Our target is CpaE, a pilus assembly protein from Agreia, or possibly one domain of it. The site combines strands rich in hydrophobic side chains with loops and helical stretches that carry several acidic ones.

Here is the target sequence: MITVELARSLRDAGLVWKPASGDRFSIDTPAFDPEALDAEVFTVSDMTIEAQHYPTGTILGFNGTTEWALDSVELNEALWLPREDQLREMLRGAFRSLVRLETSEDAAPEYRVDIVFRGAPSSHTAADPAEAYGRAVLTLVSASSAAL

And here is our starting design, a helical minibinder of 64 residues: SGIVLQQAKYLSLLVHNRAAGNPALIDRLMRQIHRFRREMQGMSEAEARRELAELTARIKEELQ

Co-folded model of the target and the binder:
Amino acid sequence: MITVELARSLRDAGLVWKPASGDRFSIDTPAFDPEALDAEVFTVSDMTIEAQHYPTGTILGFNGTTEWALDSVELNEALWLPREDQLREMLRGAFRSLVRLETSEDAAPEYRVDIVFRGAPSSHTAADPAEAYGRAVLTLVSASSAAL
Amino acid sequence: SGIVLQQAKYLSLLVHNRAAGNPALIDRLMRQIHRFRREMQGMSEAEARRELAELTARIKEELQ
């Protein structure tokens, strides 16, 4: 799973989240008290935490009881943590390869994602494939925003 | 207070996430959170924060 730091970078670069079942997120707001809730990762589902789309916006609603807004969070309070498969799909035709780099038996594995975007090749390495994919996605999202 | 209410909302989210697939547990824990929300209206800010912290600890223990 990608780091919260990379997820924030993706959001700030303009990655748009349309919540769907199986999506993972964390709470990321100044009002969040981490002592109360730890750094919990949540999953959108049709059973317990559901995206509810209204003309006024999208909320993450909780099944089971809905006396008031206590049973939902606003989309802007949540930080999408894209899965590895979602990040790979975002690369579309820019994707070239995922390579597990040779490391010593005692070292953590390293993975490299290679892309070509608008003729420019780049490589992105991390200990986790999702992080490597995410770094590659960040270059695409950042370049698209700058190109307008 | 608005901060206490926001933290109770996030505690509700924790219950739904960790107790997914156990509707009886969700229902029981959510009743405790709803009771706290009603009772906090008669508490000072400091009392409400303290009571929510204690409730959060008990609920986290039950979710383990």
């Amino acid at each position: 799973m990608i780091t919260v730091e990379l997820a924030r970078s993706l959001r700030d670069a303009g990655l748009v989240w349309k919540p769907a079942s199986g999506d993972r997120f964390s709470i990321d707001t100044p009002a969040f008290d981490p002592e109360a809730l730890d750094a919990e990762v949540f999953t959108v589902s049709d059973m317990t935490i559901e995206a509810q789309h209204y003309p006024t916006g999208t909320i993450l609603g909780f099944n089971g009881t809905t006396e008031w807004a206590l049973d939902s969070v606003e989309l802007n309070e949540a930080l999408w943590l894209p899965r590895e498969d979602q990040l790979r799909e975002m690369l579309r035709g820019a994707f070239r390869s995922l390579v597990r780099l040779e490391t010593s038996e005692d070292a953590a594995p390293e993975y490299r994602v290679d892309i070509v975007f608008r003729g420019a090749p780049s490589s992105h390495t991390a200990a986790d494939p999702a992080e490597a994919y995410g770094r590659a996605v960040l270059t695409l999202v950042s370049a698209s925003s700058a190109a307008l | 207070s608005g901060i206490v209410l926001q933290q109770a909302k996030y505690l509700s989210l924790l219950v739904h996430n960790r107790a997914a697939g156990n509707p009886a547990l969700i229902d029981r824990l959510m009743r405790q959170i709803h009771r706290f929300r009603r009772e906090m209206q008669g508490m000072s800010e400091a009392e409400a924060r303290r009571e929510l912290a204690e409730l959060t600890a008990r609920i986290k223990e039950e979710l383990q």

Every structure and every effect on binding that we discuss is computed rather than measured.

## Trial 1: position 60

We begin with K to R at position 60, and predicted binding is about the same. Both side chains hydrogen-bond to the backbone of target A36. Arginine lacks lysine's salt bridge to target D38, apparently at little cost. The starting design remains the running best.

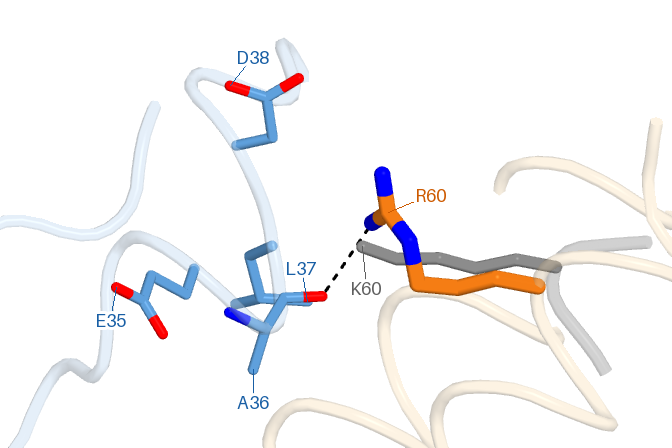
K to R at position 60 near target A36 and D38, with the old side chain gray, the new one orange and target residues blue. Here and below, any dashes link polar atoms that lie close in one sampled model; some don't hold up in repeat predictions, and the text doesn't count them.

## Trial 2: positions 18 and 60

With R to P at position 18 and K to H at position 60, the design is predicted to bind more weakly. The original residues form salt bridges with target E40 and D38, respectively. The variant cannot be placed reliably, but losing positive charge and putting proline in a helix could both hurt. We keep neither.

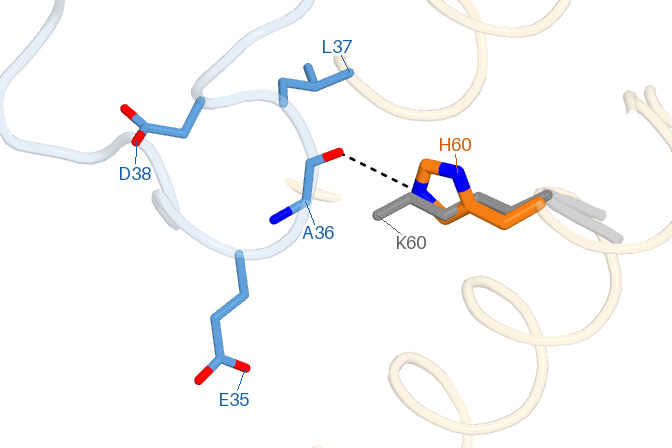
K to H at position 60, beside target A36 and D38.

## Trial 3: positions 12 and 13

S to A at position 12, with L to V at position 13, is predicted to diminish binding. Binder S12 touches target F62, while L13 nestles among target F25, I27, F42, I49 and F62. The new contacts are uncertain; valine may be too short for that pocket. The pair is dropped.

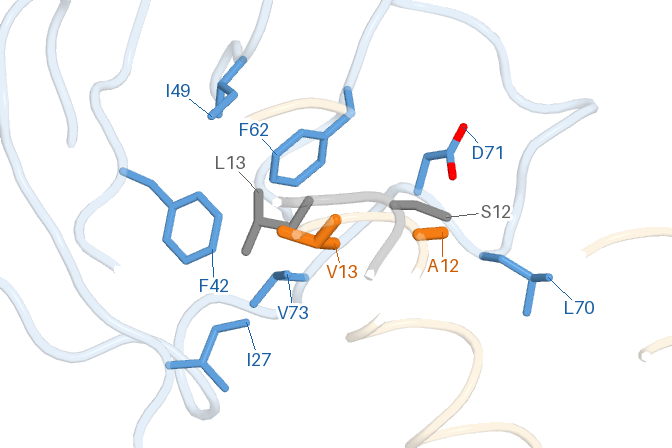
S to A at position 12 and L to V at position 13, with target I27, F42, I49 and F62.

## Trial 4: positions 7 and 34

Next come Q to R at position 7 and H to R at position 34, and the design is predicted to bind far more tightly. Position 7 retains its hydrogen bond to the backbone of target A31, and position 34 still only grazes the target. Elsewhere, packing is gained on target A31 and I49 and lost on L37. Extra positive charge may suit this acidic surface, though we cannot credit either change alone. Both enter the running best.

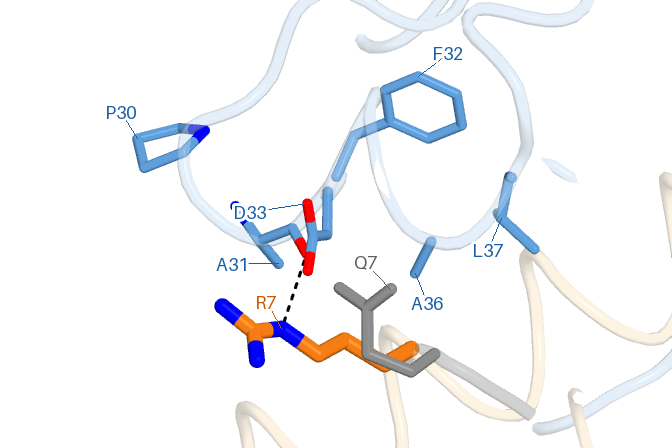
Q to R at position 7, near target A31, F32 and D33.

## Trial 5: positions 8 and 13

A to M at position 8 plus L to A at position 13 is predicted to diminish binding sharply. Position 8 only brushes target L70 either way. Alanine at 13 still reaches target F42 and F62 but loses F25, I27 and I49, probably leaving the pocket underfilled. We discard both.

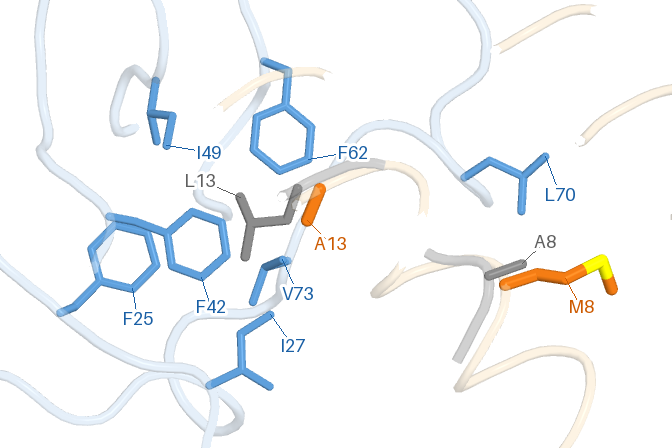
A to M at position 8 and L to A at position 13, with target F25, F42, F62 and L70.

## Trial 6: positions 17 and 20

After N to H at position 17 and A to P at position 20, the design is predicted to bind far more weakly. Histidine preserves hydrogen bonds to target E40 and the V41 backbone, but loses the bond to the T43 backbone and the packing against I49. Proline loosens the contact with target T48. Either loss could matter, and neither change stays.

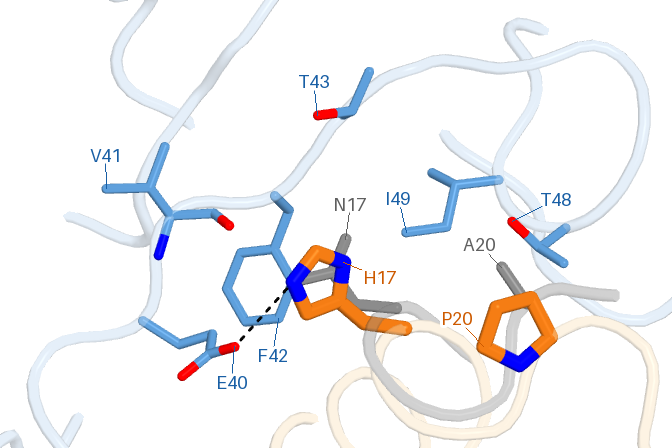
N to H at position 17 and A to P at position 20, with target E40, V41, T43 and T48.

## Trial 7: positions 11 and 16

Together, L to Y at position 11 and H to F at position 16 are predicted to diminish binding greatly. Beforehand, binder L11 skims target L37 and binder H16 rests on target F62. With no dependable model of the new complex, the cause is unclear. The running best stands.

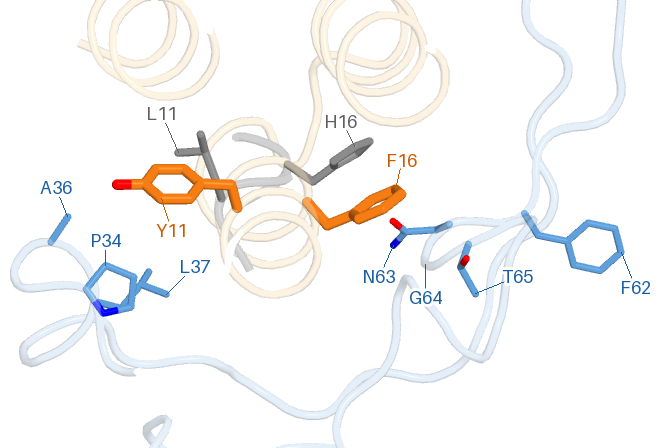
L to Y at position 11 and H to F at position 16, near target L37, F62 and T65.

## Trial 8: positions 28 and 32

Now take R to E at position 28 and Q to R at position 32. This variant is predicted to bind more weakly. Neither position holds a contact with the target, before or after. Binder A20 loses its packing against target T48, but the contacts do not tell us why. We leave both behind.

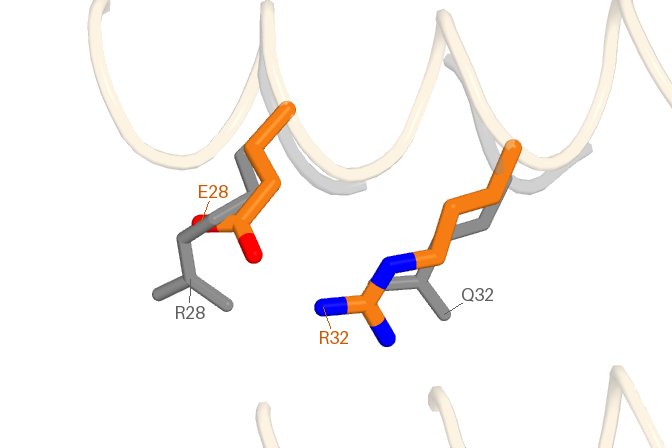
R to E at position 28 and Q to R at position 32, with no target residue close enough to draw.

## Trial 9: position 10

Y to V at position 10 is predicted to diminish binding severely. In the running best, the tyrosine lies against target I27, A31, F32 and V73 and hydrogen-bonds to T29 and E77. The variant has no trustworthy placement, plausibly because valine offers neither the ring nor the hydroxyl. Tyrosine stays.

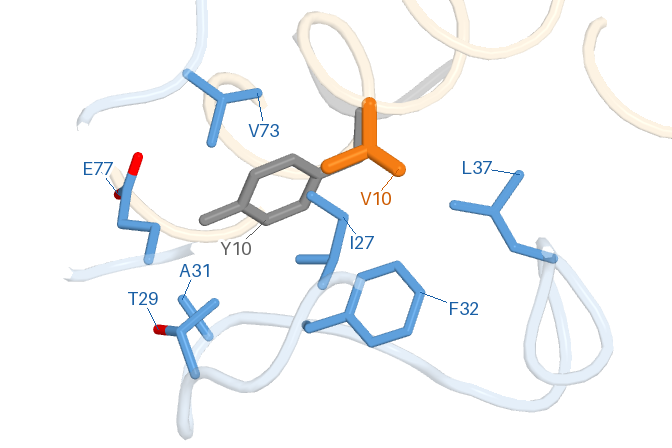
Y to V at position 10, among target I27, T29, F32 and E77.

## Trial 10: positions 9 and 13

With K to Y at position 9 and L to Y at position 13, the design is predicted to bind much more weakly. Its arrangement is uncertain, but tyrosine cannot replace the salt bridge from binder K9 to target E77, and it may crowd the pocket that binder L13 fills. Both are set aside.

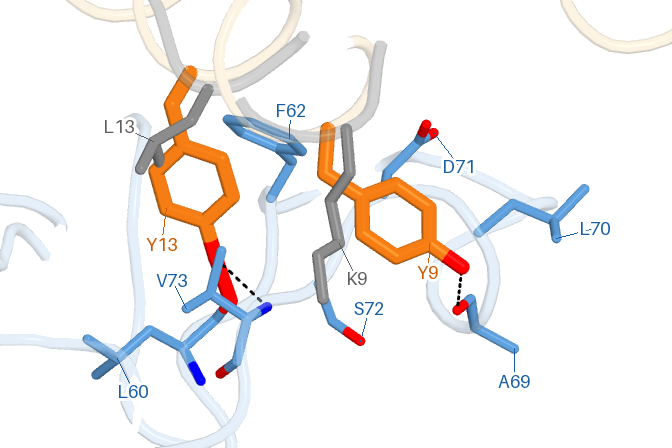
K to Y at position 9 and L to Y at position 13, with target F62, L70 and V73.

## Trial 11: position 59

I to V at position 59 is predicted to boost binding. This trims one carbon from a side chain in the third helix. Neither residue consistently touches the target, so contacts do not explain the gain. Valine joins the running best.

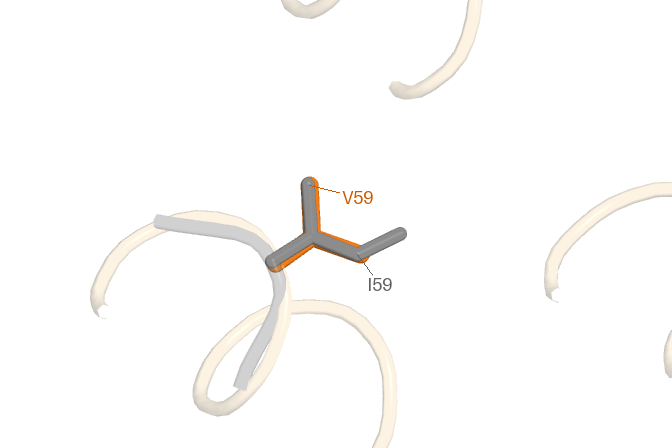
I to V at position 59, with no target residue near enough to show.

## Trial 12: positions 12 and 37

Combine S to A at position 12 with R to K at position 37, and the design is predicted to bind more tightly. Alanine stays against target F62 but gives up serine's hydrogen bond to the target L70 backbone. Lysine, in the second helix, keeps the salt bridge to target E67 and the contact with L70, adding packing against E67 and W68 and a hydrogen bond to the W68 backbone. That closer fit may contribute, though the changes are not separated. We carry both forward.

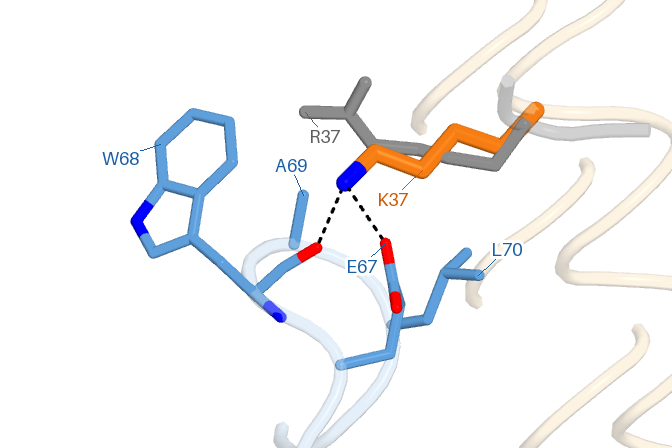
R to K at position 37, beside target E67, W68 and L70.

## Trial 13: position 20

A to L at position 20 is predicted to diminish binding steeply. Both residues touch target T48 from a binder loop. Binder H16 gains target N63, but binder K9 and Y10 lose target V73, and K9 also loses target F62. Perhaps the added bulk shifts the first helix. We retain alanine.

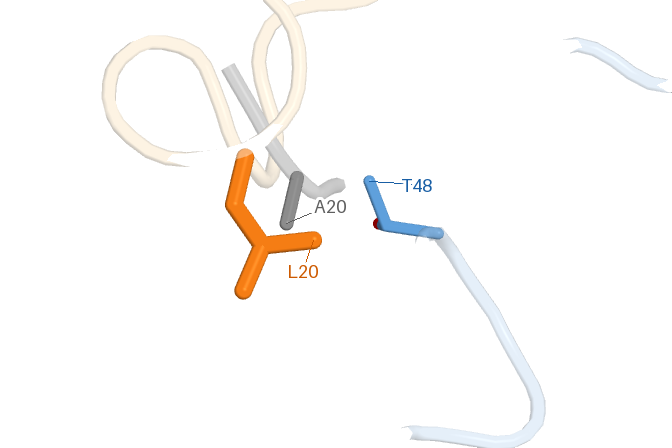
A to L at position 20, next to target T48.

## Trial 14: positions 12 and 13

A to Q at position 12 and L to W at position 13 give a design predicted to bind far more weakly. Glutamine touches target L70 instead of F62. Tryptophan loses target I27 while reaching L60, G61, S72, V73 and the D71 backbone. Touching more need not mean fitting better, and these larger residues may strain the interface. Neither is kept.

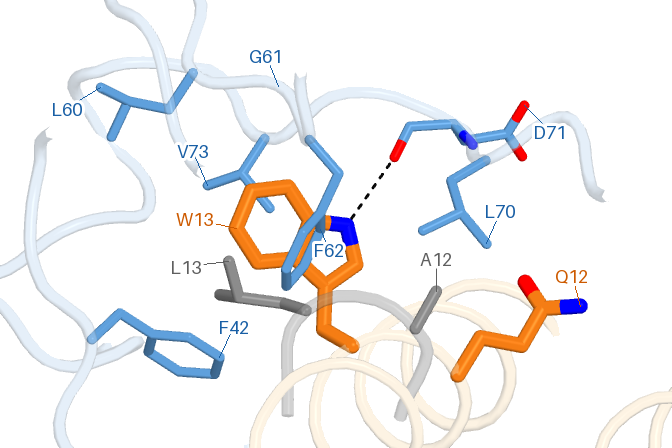
A to Q at position 12 and L to W at position 13, with target F42, L60, F62 and L70.

## Trial 15: positions 6 and 10

Q to W at position 6, alongside Y to F at position 10, is predicted to diminish binding greatly. Phenylalanine lacks tyrosine's hydrogen bonds to target T29 and E77. Position 6 leaves target A31 for I27, T29, F32 and E77, all former partners of the tyrosine. The missing hydroxyl or competition for space could be responsible. We drop the pair.

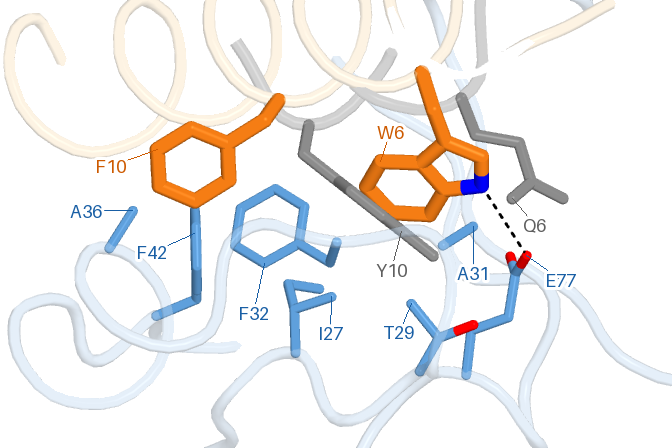
Q to W at position 6 and Y to F at position 10, among target I27, T29, F32 and E77.

## Trial 16: positions 33 and 34

I to L at position 33 and R to M at position 34 leave predicted binding essentially unchanged. Leucine makes lighter contact with target L70, and methionine leans on target E67 as arginine does, suggesting that charge at 34 is dispensable here. The running best is unaltered.

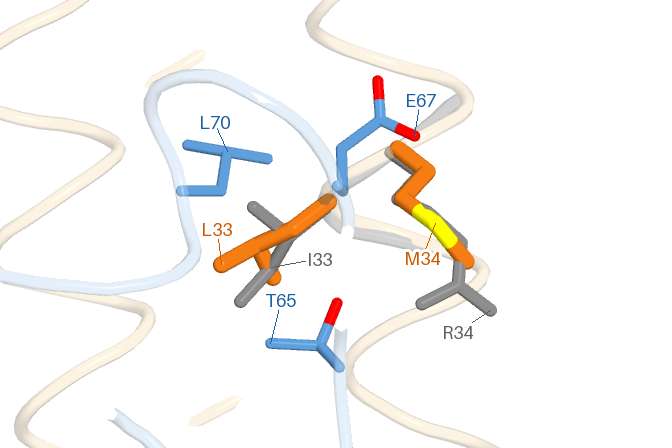
I to L at position 33 and R to M at position 34, near target E67 and L70.

## What this target wants

The best design overall combines the changes from trials 4, 11 and 12, and is predicted to bind far more tightly than the start.

Its sequence is: SGIVLQRAKYLALLVHNRAAGNPALIDRLMRQIRRFKREMQGMSEAEARRELAELTARVKEELQ

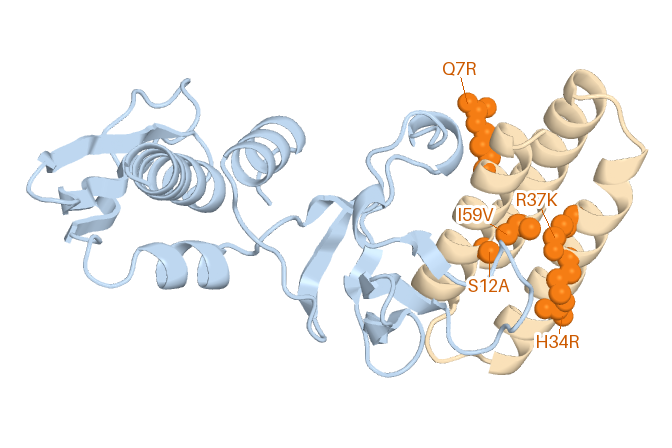
The final complex, with the target pale blue, the binder pale orange and side chains that differ from the start as orange spheres.

The predictions favor an interface carried by the binder's first helix: leucine at 13 for the hydrophobic pocket, tyrosine at 10 for both packing and hydrogen bonds, and probably asparagine at 17 to engage the target backbone. They also favor positive side chains facing the acidic residues, with binder K9, R18, K37 and K60 all forming salt bridges in the best design. Arginine at 7 and alanine at 12 are favored too, although each arrives with a partner change, and valine at 59 helps for reasons we cannot see.

The predictions discourage valine at 10 and added bulk at 20. From paired changes, they also caution against shrinking or enlarging 13, placing proline at 18 or 20, and giving up the positive charges that meet the target's acidic rim.